Designing a minibinder against an AbiEii/AbiGii family toxin

A phenylalanine set in a loop, close to a proline and two arginines, is the most distinctive residue of this binding site. Nearby helices and strands add a mixture of nonpolar and charged side chains. The target is a nucleotidyl transferase AbiEii/AbiGii toxin family protein from Gemmatimonadota, and the sequence may represent a single domain of it.

Target sequence: MTEPSLLELFVRPIATTEIPYFVTGGVATIVYGEPRFTRDIDLVLAVQPVDAVRFLALWPPAEFAVPPPEAFEAETARARHGHFNLIHMETGLVADCYVAGDDPLHAWAFEHVRSFQVGDIGVRVAPVEYVIVRKLSYFTQSGSTRHLEDIARMCRVQGDRIDAASIERWAVELDVLPAWRRARNLDPDSL

The binder has 64 residues and meets the target with two helices.

Starting design: RELEELLEYYEETVEEYLEMIEDTDDEEDRKQLKQNMDIFIEFFRAILEEELEEEGFDEEDYYQ

Folding the sequences together gives this model.
């Protein structure tokens, strides 16, 4: 018997619904080319306050710690930066859930999600360009070269599948274009 | 997107995970690293199947 995975615990229940979502963060980085240790899964969810009952019911209270309905409603009502956690109590594994809100980068990512069939779970993953743009922001904030290394590896692995024009547009919008130019110089095989 | 490049990437990535696991003493962290590697392996299998279908090659035909 294997312990349940992040996908089994946190993606399978959402995938039984029509709620739009995508996986991002560390698990998406694993998908696009970087070995990574993570105990959490990052999800962007198109949820509204009206979804509280049906969404929170997906998580049996004997197994999961979830926000109270009032907290869920408050966070999902925010236009930006709404967020909450789900915790599988036995394992300590966590879903970090981000509310899509009206953020245009989230809207763009939803238009370009990638779908994978992983065993019997259909999994929606952020486009690699979204993952790269977020890592550019993290590099600009922290200065950690690990983010640039992650980006360079993803560029090498994905090759021509990367839409560099979209990354550049978002990098300009988010004021992280110098970081993107630097990341491209680490991988001369990128287009 | 050549098959050879994809398999080389797979081997490098699995090797990196195995080194991370070997270098980790904490039992719970080792378990989690193994789960992270299994996630990669499952996604790689899905990517490989997609690539072979685009080329008209199906792994199931190999075992008829």

Nothing here has been measured in the laboratory: the structures and all effects on binding are computed predictions. Each variant is built from the working design, meaning the best so far, and compared with it. Substitutions carry forward only when the variant is predicted to be advantageous.

1. Problem: What happens when L33W and N36D are made together in the binder's second helix? Solution: The pair is predicted to be damaging. In the starting design, binder Leu33 rests on target Phe37, while binder Asn36 touches target Ile30 and hydrogen-bonds to the backbone of Thr38. The variant cannot be placed reliably on the target. Tryptophan may be too bulky, or aspartate may fail to replace an amide that can donate a hydrogen bond, but the two effects cannot be separated.

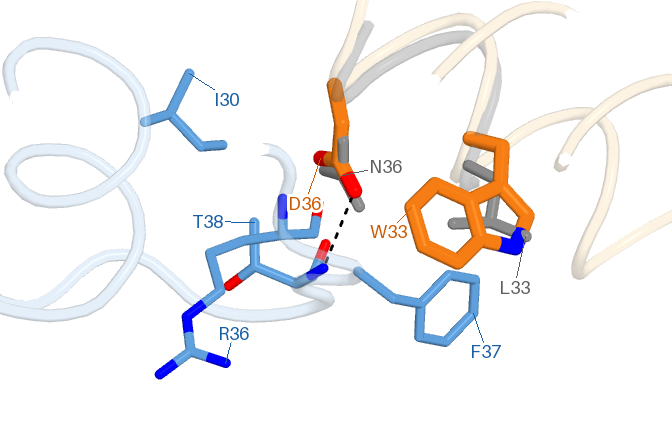
L33W and N36D are shown with target Ile30, Arg36, Phe37 and Thr38, with old side chains in gray, new ones in orange and target residues in blue. Dashes in these pictures mark polar contacts in a single prediction; only those that persist from model to model count as bonds in the text.

2. Problem: How does the binder fare with R1M at its tip and L6K in the first helix? Solution: This variant is predicted to be advantageous and becomes the working design. Binder Arg1 only grazes target Arg161, whereas Met1 settles against target Val157, a suitable nonpolar partner. Binder Leu6 has no stable contact, and Lys6 brings a positive charge near target Arg161, which would ordinarily be unfavorable. The methionine contact may help, but neither substitution is tested alone.

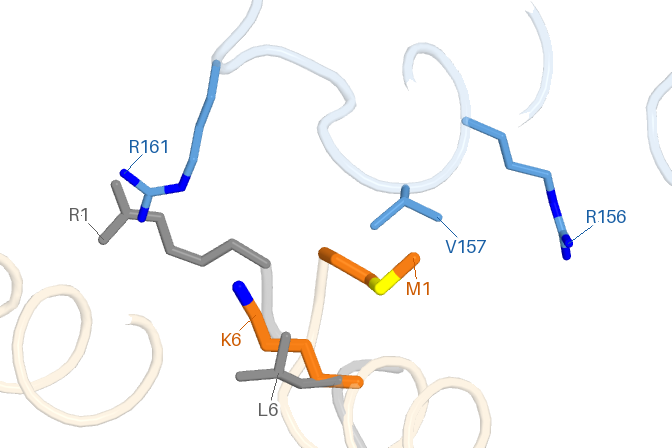
R1M and L6K are shown with target Arg156, Val157 and Arg161.

3. Problem: What does A46I do in the second helix? Solution: The substitution is predicted to be advantageous and is kept. Binder Ala46 lies against target Phe116, while Ile46 reaches Val118 on the same strand. The larger, branched side chain probably covers this nonpolar surface better, even though binder Met20 loses contact with target Arg36.

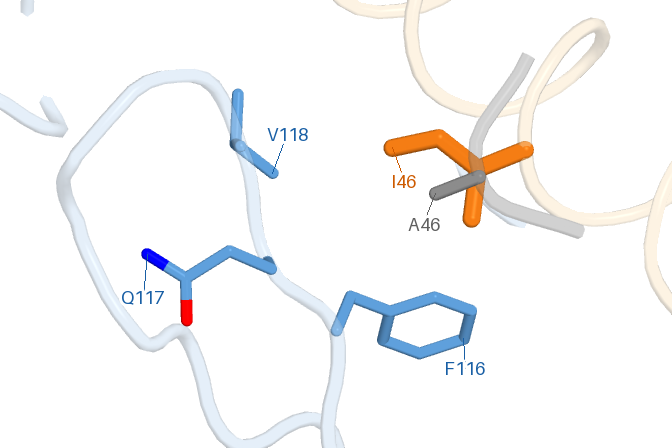
A46I is shown with target Phe116, Gln117 and Val118.

4. Problem: What follows from replacing a glutamate in each helix, with E16M and E54V? Solution: The prediction is that the pair is severely damaging. Binder Met16 touches target Pro35 just as Glu16 does, but Val54 gives up the salt bridge between binder Glu54 and target Arg161. Binder Ile46 also leaves target Val118. Losing negative charge near the arginine is a plausible cause, although E16M may share the blame.

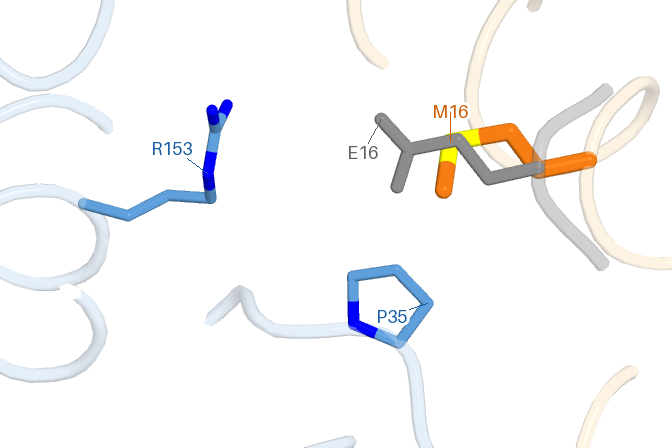
E16M is shown with target Pro35 and Arg153.

5. Problem: How does E51L, in the second helix, compare with the working design? Solution: On its own, it is predicted to be severely damaging. Binder Glu51 lies along target Arg161 and forms a salt bridge with it, whereas Leu51 hardly reaches it. Binder Ile46 and Ile47 also lose their contacts with target Val118 and Phe116. The charge pair may therefore help hold this stretch of helix against the target's strand.

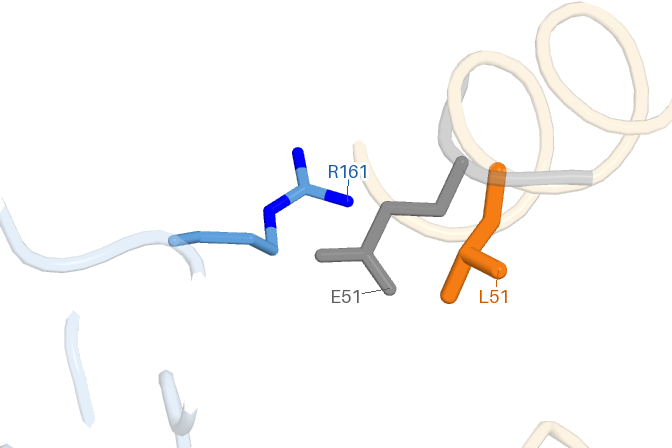
E51L is shown with target Arg161.

6. Problem: What is the effect of Y17F, which removes a hydroxyl group from the first helix? Solution: It is predicted to be advantageous, and Phe17 joins the working design. Binder Tyr17 contacts target Pro35 and hydrogen-bonds to the backbone of Arg36. Phenylalanine forfeits that bond but keeps Pro35 and adds target Ile30, while binder Met20 gains contact with target Arg36 and Phe37. Nonpolar fit appears to be worth more here than the hydrogen bond.

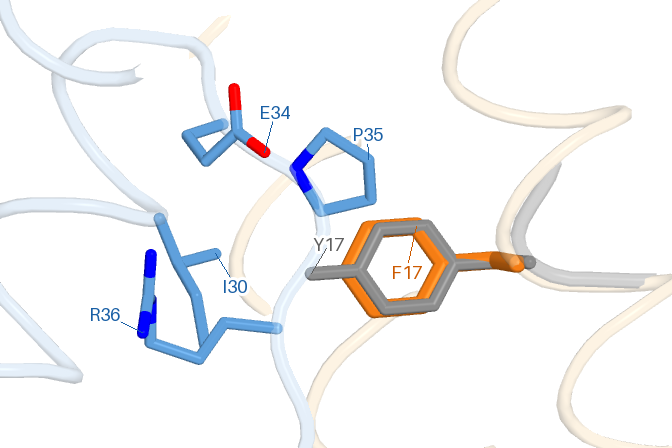
Y17F is shown with target Ile30, Glu34, Pro35 and Arg36.

7. Problem: What happens when I47L exchanges one isomer for another in the second helix? Solution: The exchange is predicted to be damaging. Both side chains touch target Phe116, but binder Glu51 loses its packing and salt bridge with target Arg161. New contacts elsewhere, including binder Ile39 with target Val27, do not make up the difference. In this design, the altered branching may shift the helix enough to disturb the charge pair.

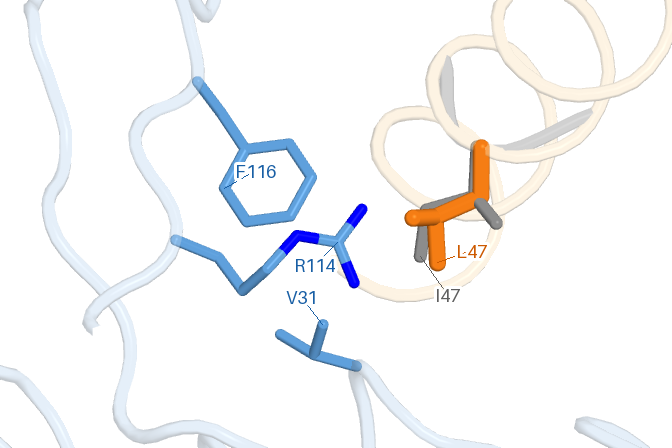
I47L is shown with target Val31, Arg114 and Phe116.

8. Problem: What comes of shortening two side chains in the second helix, with D29A and E51D? Solution: Together they are predicted to be severely damaging. Binder Ala29 still touches target Phe37 but lacks the salt bridge that Asp29 makes with target Arg39. Binder Asp51 keeps a salt bridge to target Arg161, yet loses the packing and backbone hydrogen bond that Glu51 has with it. Either the missing charge or the shorter reach could be responsible.

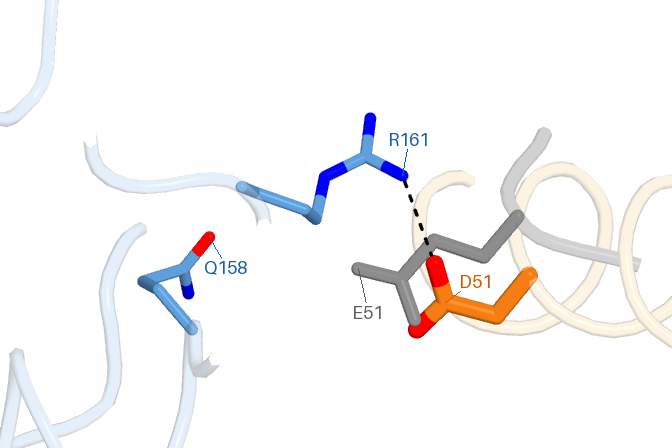
E51D is shown with target Gln158 and Arg161.

9. Problem: How does the design respond to K6I in the first helix? Solution: The substitution is predicted to be severely damaging. Binder Lys6 sits near the like charge of target Arg161, and Ile6 makes no lasting contact, so the local picture does not explain the result. Elsewhere, binder Glu50 and Glu54 lose their salt bridges to target Arg114 and Arg161, and binder Glu51 stops packing against Arg161. Lysine may help position these acidic residues, though that is an inference.

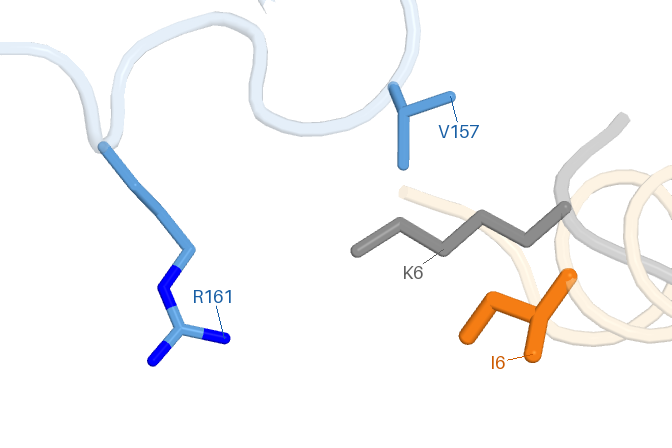
K6I is shown with target Val157 and Arg161.

10. Problem: What does D26S do in the loop between the binder's helices? Solution: It is predicted to be tolerated, with essentially no change, so the working design keeps Asp26. Neither aspartate nor serine holds a contact with the target, and both are small polar residues suited to loops. A new contact between binder Glu42 and target Val118 brings no evident benefit.

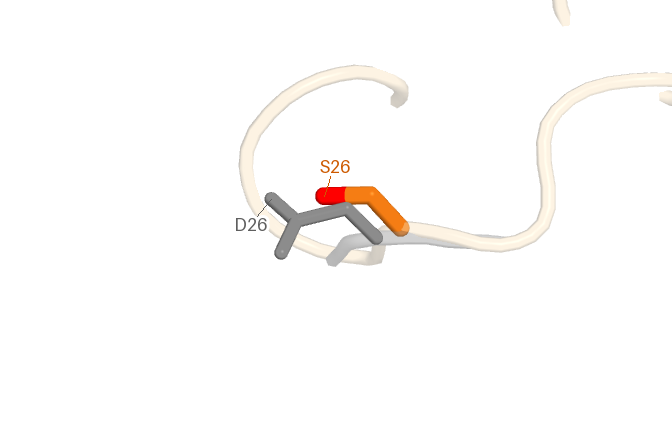
D26S is shown, with no target residue near enough to draw.

11. Problem: What results from combining T13G in the first helix with I47M in the second? Solution: The combination is predicted to be advantageous, and both substitutions carry forward. Binder Ile47 touches only target Phe116, while the longer, flexible Met47 also reaches Val31 and Tyr32. Binder Gly13 gives up threonine's hydrogen bond to target Arg153 and most of its contact with Pro35. Binder Glu16 loses its salt bridge to Arg153, but binder Tyr10 now meets target Gly33 and Val157. Methionine may fill space better, or glycine may let the first helix settle differently; neither can be credited alone.

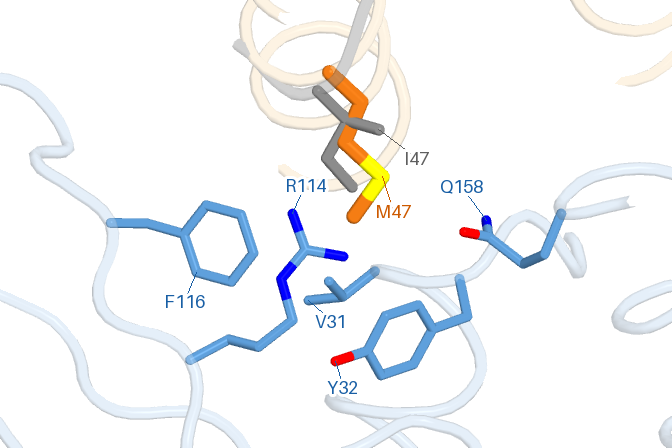
I47M is shown with target Val31, Tyr32, Arg114, Phe116 and Gln158.

12. Problem: How do D29Y and I39M, both in the second helix, affect the design? Solution: This pair is predicted to be damaging. Binder Met39 keeps isoleucine's contact with target Ile30 and adds Leu7 and Val27. Binder Tyr29 stays on target Phe37 but cannot form aspartate's salt bridge to Arg39, and binder Glu16 and Met20 both leave target Pro35. As with D29A, the lost bridge is a suspect, but a second substitution clouds the comparison.

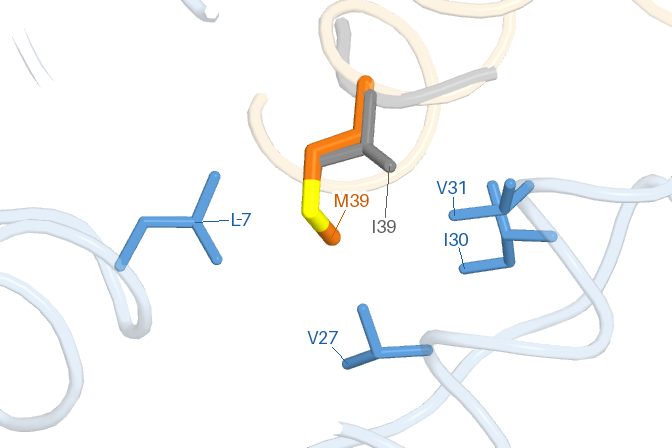
I39M is shown with target Leu7, Val27, Ile30 and Val31.

13. Problem: What happens with E53I in the second helix and Q64N at the binder's C terminus? Solution: They are predicted to be tolerated, making no real difference, and are not adopted. Neither position engages the target steadily before or after, which probably explains why even the removal of a charge has so little effect.

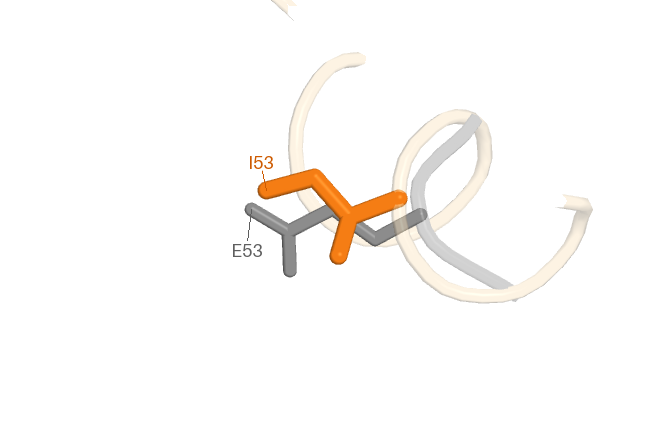
E53I is shown, with no target residue within drawing range.

14. Problem: What is the effect of M47L in the second helix? Solution: Leucine is predicted to be tolerated, about level with methionine, which stays. Binder Leu47 retains target Tyr32 and Phe116 but loses Val31, and binder Gln32 loses its hydrogen bond to the backbone of target Thr38. Reaching Val31 from here thus seems dispensable. Leucine fares worse in variant 7, where it replaces isoleucine and Thr13 is still present, so its effect may depend on the surrounding design.

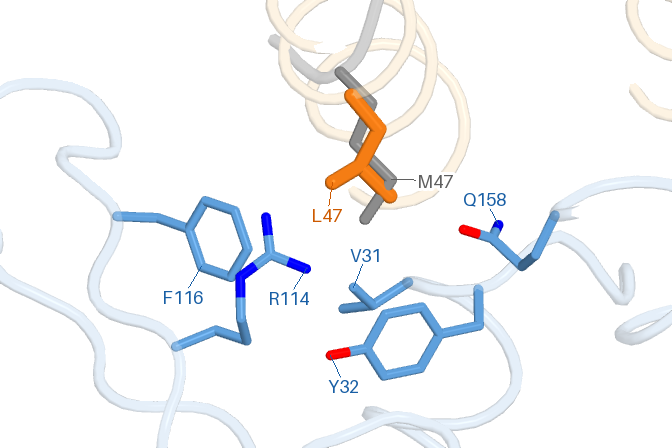
M47L is shown with target Val31, Tyr32, Arg114, Phe116 and Gln158.

15. Problem: What if M47L is accompanied by L52I, further along the same helix? Solution: The variant is predicted to be tolerated, with no net gain, and the working design stands. Binder Leu47 again touches target Tyr32 and Phe116 without Val31, while position 52 has no regular partner as either isomer. Binder Tyr10 comes away from target Gly33 and Val157 at no apparent cost.

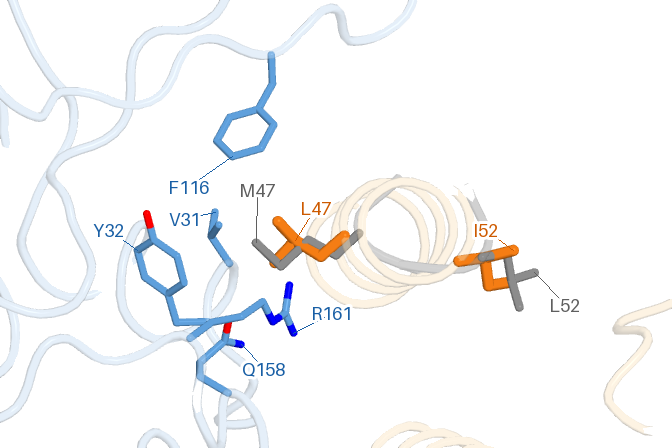
M47L and L52I are shown with target Val31, Tyr32, Phe116, Gln158 and Arg161.

16. Problem: How does the binder fare with M1H at its tip and Y10K in the first helix? Solution: The outcome is neutral: the pair is predicted to be tolerated and is not kept. Binder Met1 contacts target Arg156 and Val157, and binder Tyr10 contacts target Gly33 and Val157, but neither replacement finds a stable partner. Binder Tyr9 also trades target Gly33 for Arg156. This edge of the interface seems able to rearrange, which cautions against crediting Met1 alone for variant 2.

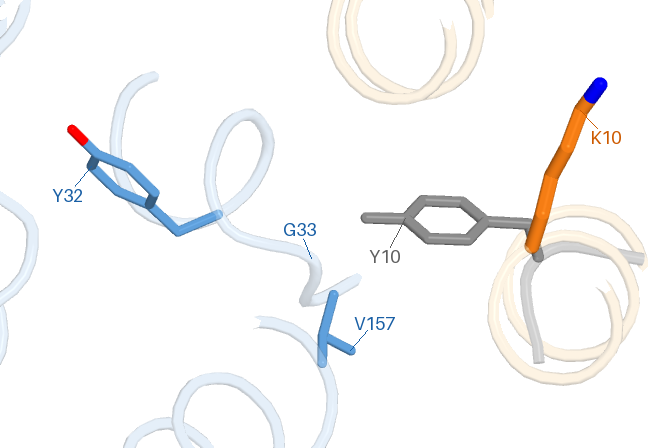
Y10K is shown with target Tyr32, Gly33 and Val157.

17. Problem: What follows from E16Y in the first helix and F40I in the second? Solution: These substitutions are predicted to be severely damaging. In the working design, binder Glu16 touches target Pro35, and binder Phe40 spreads across target Ile30, Gly33, Glu34 and Pro35. No dependable bound arrangement emerges for the variant. Isoleucine may be unable to cover the surface that the flat ring does, or tyrosine may crowd the proline; the pair does not distinguish these explanations.

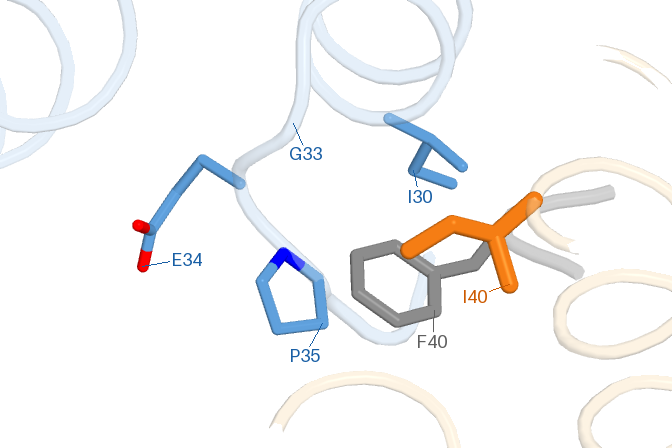
F40I is shown with target Ile30, Gly33, Glu34 and Pro35.

The best design overall is variant 11, which carries R1M, L6K, T13G, Y17F, A46I and I47M. It is predicted to be far better than the starting design, and its interface is modelled with confidence.

Final design: MELEEKLEYYEEGVEEFLEMIEDTDDEEDRKQLKQNMDIFIEFFRIMLEEELEEEGFDEEDYYQ

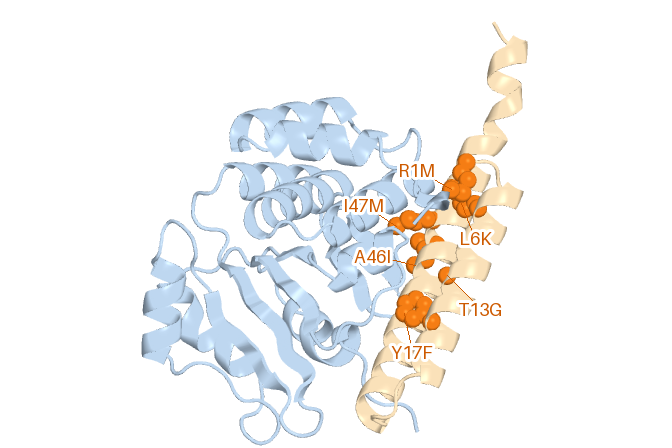
The whole final complex is shown with the target in pale blue, the binder in pale orange and the side chains that differ from the start as orange spheres.

The predictions favor a binder that covers the target from Ile30 to Phe37 with nonpolar side chains. Phenylalanine is preferred to tyrosine at binder position 17. Binder Leu33 and Phe40 also seem worth keeping, as does Asn36 with its hydrogen bond to the target backbone, although these are changed only in pairs. Against target Phe116 and its neighbors, the favored design places Phe43, isoleucine rather than alanine at 46, and methionine at 47, where leucine does about as well once Gly13 is present.

Around this core, the predictions favor acidic residues facing the target's arginines: binder Asp29 toward Arg39, Glu50 toward Arg114, and Glu51 and possibly Glu54 near Arg161. Single substitutions argue strongly against making binder Glu51 or Lys6 nonpolar, even though neither holds a steady target contact in the final model. Binder positions 1, 10, 26, 52, 53 and 64 accept the substitutions tried. The changes to avoid are those that strip away the supporting charges or disrupt the fit against the loop bearing target Pro35 and Phe37.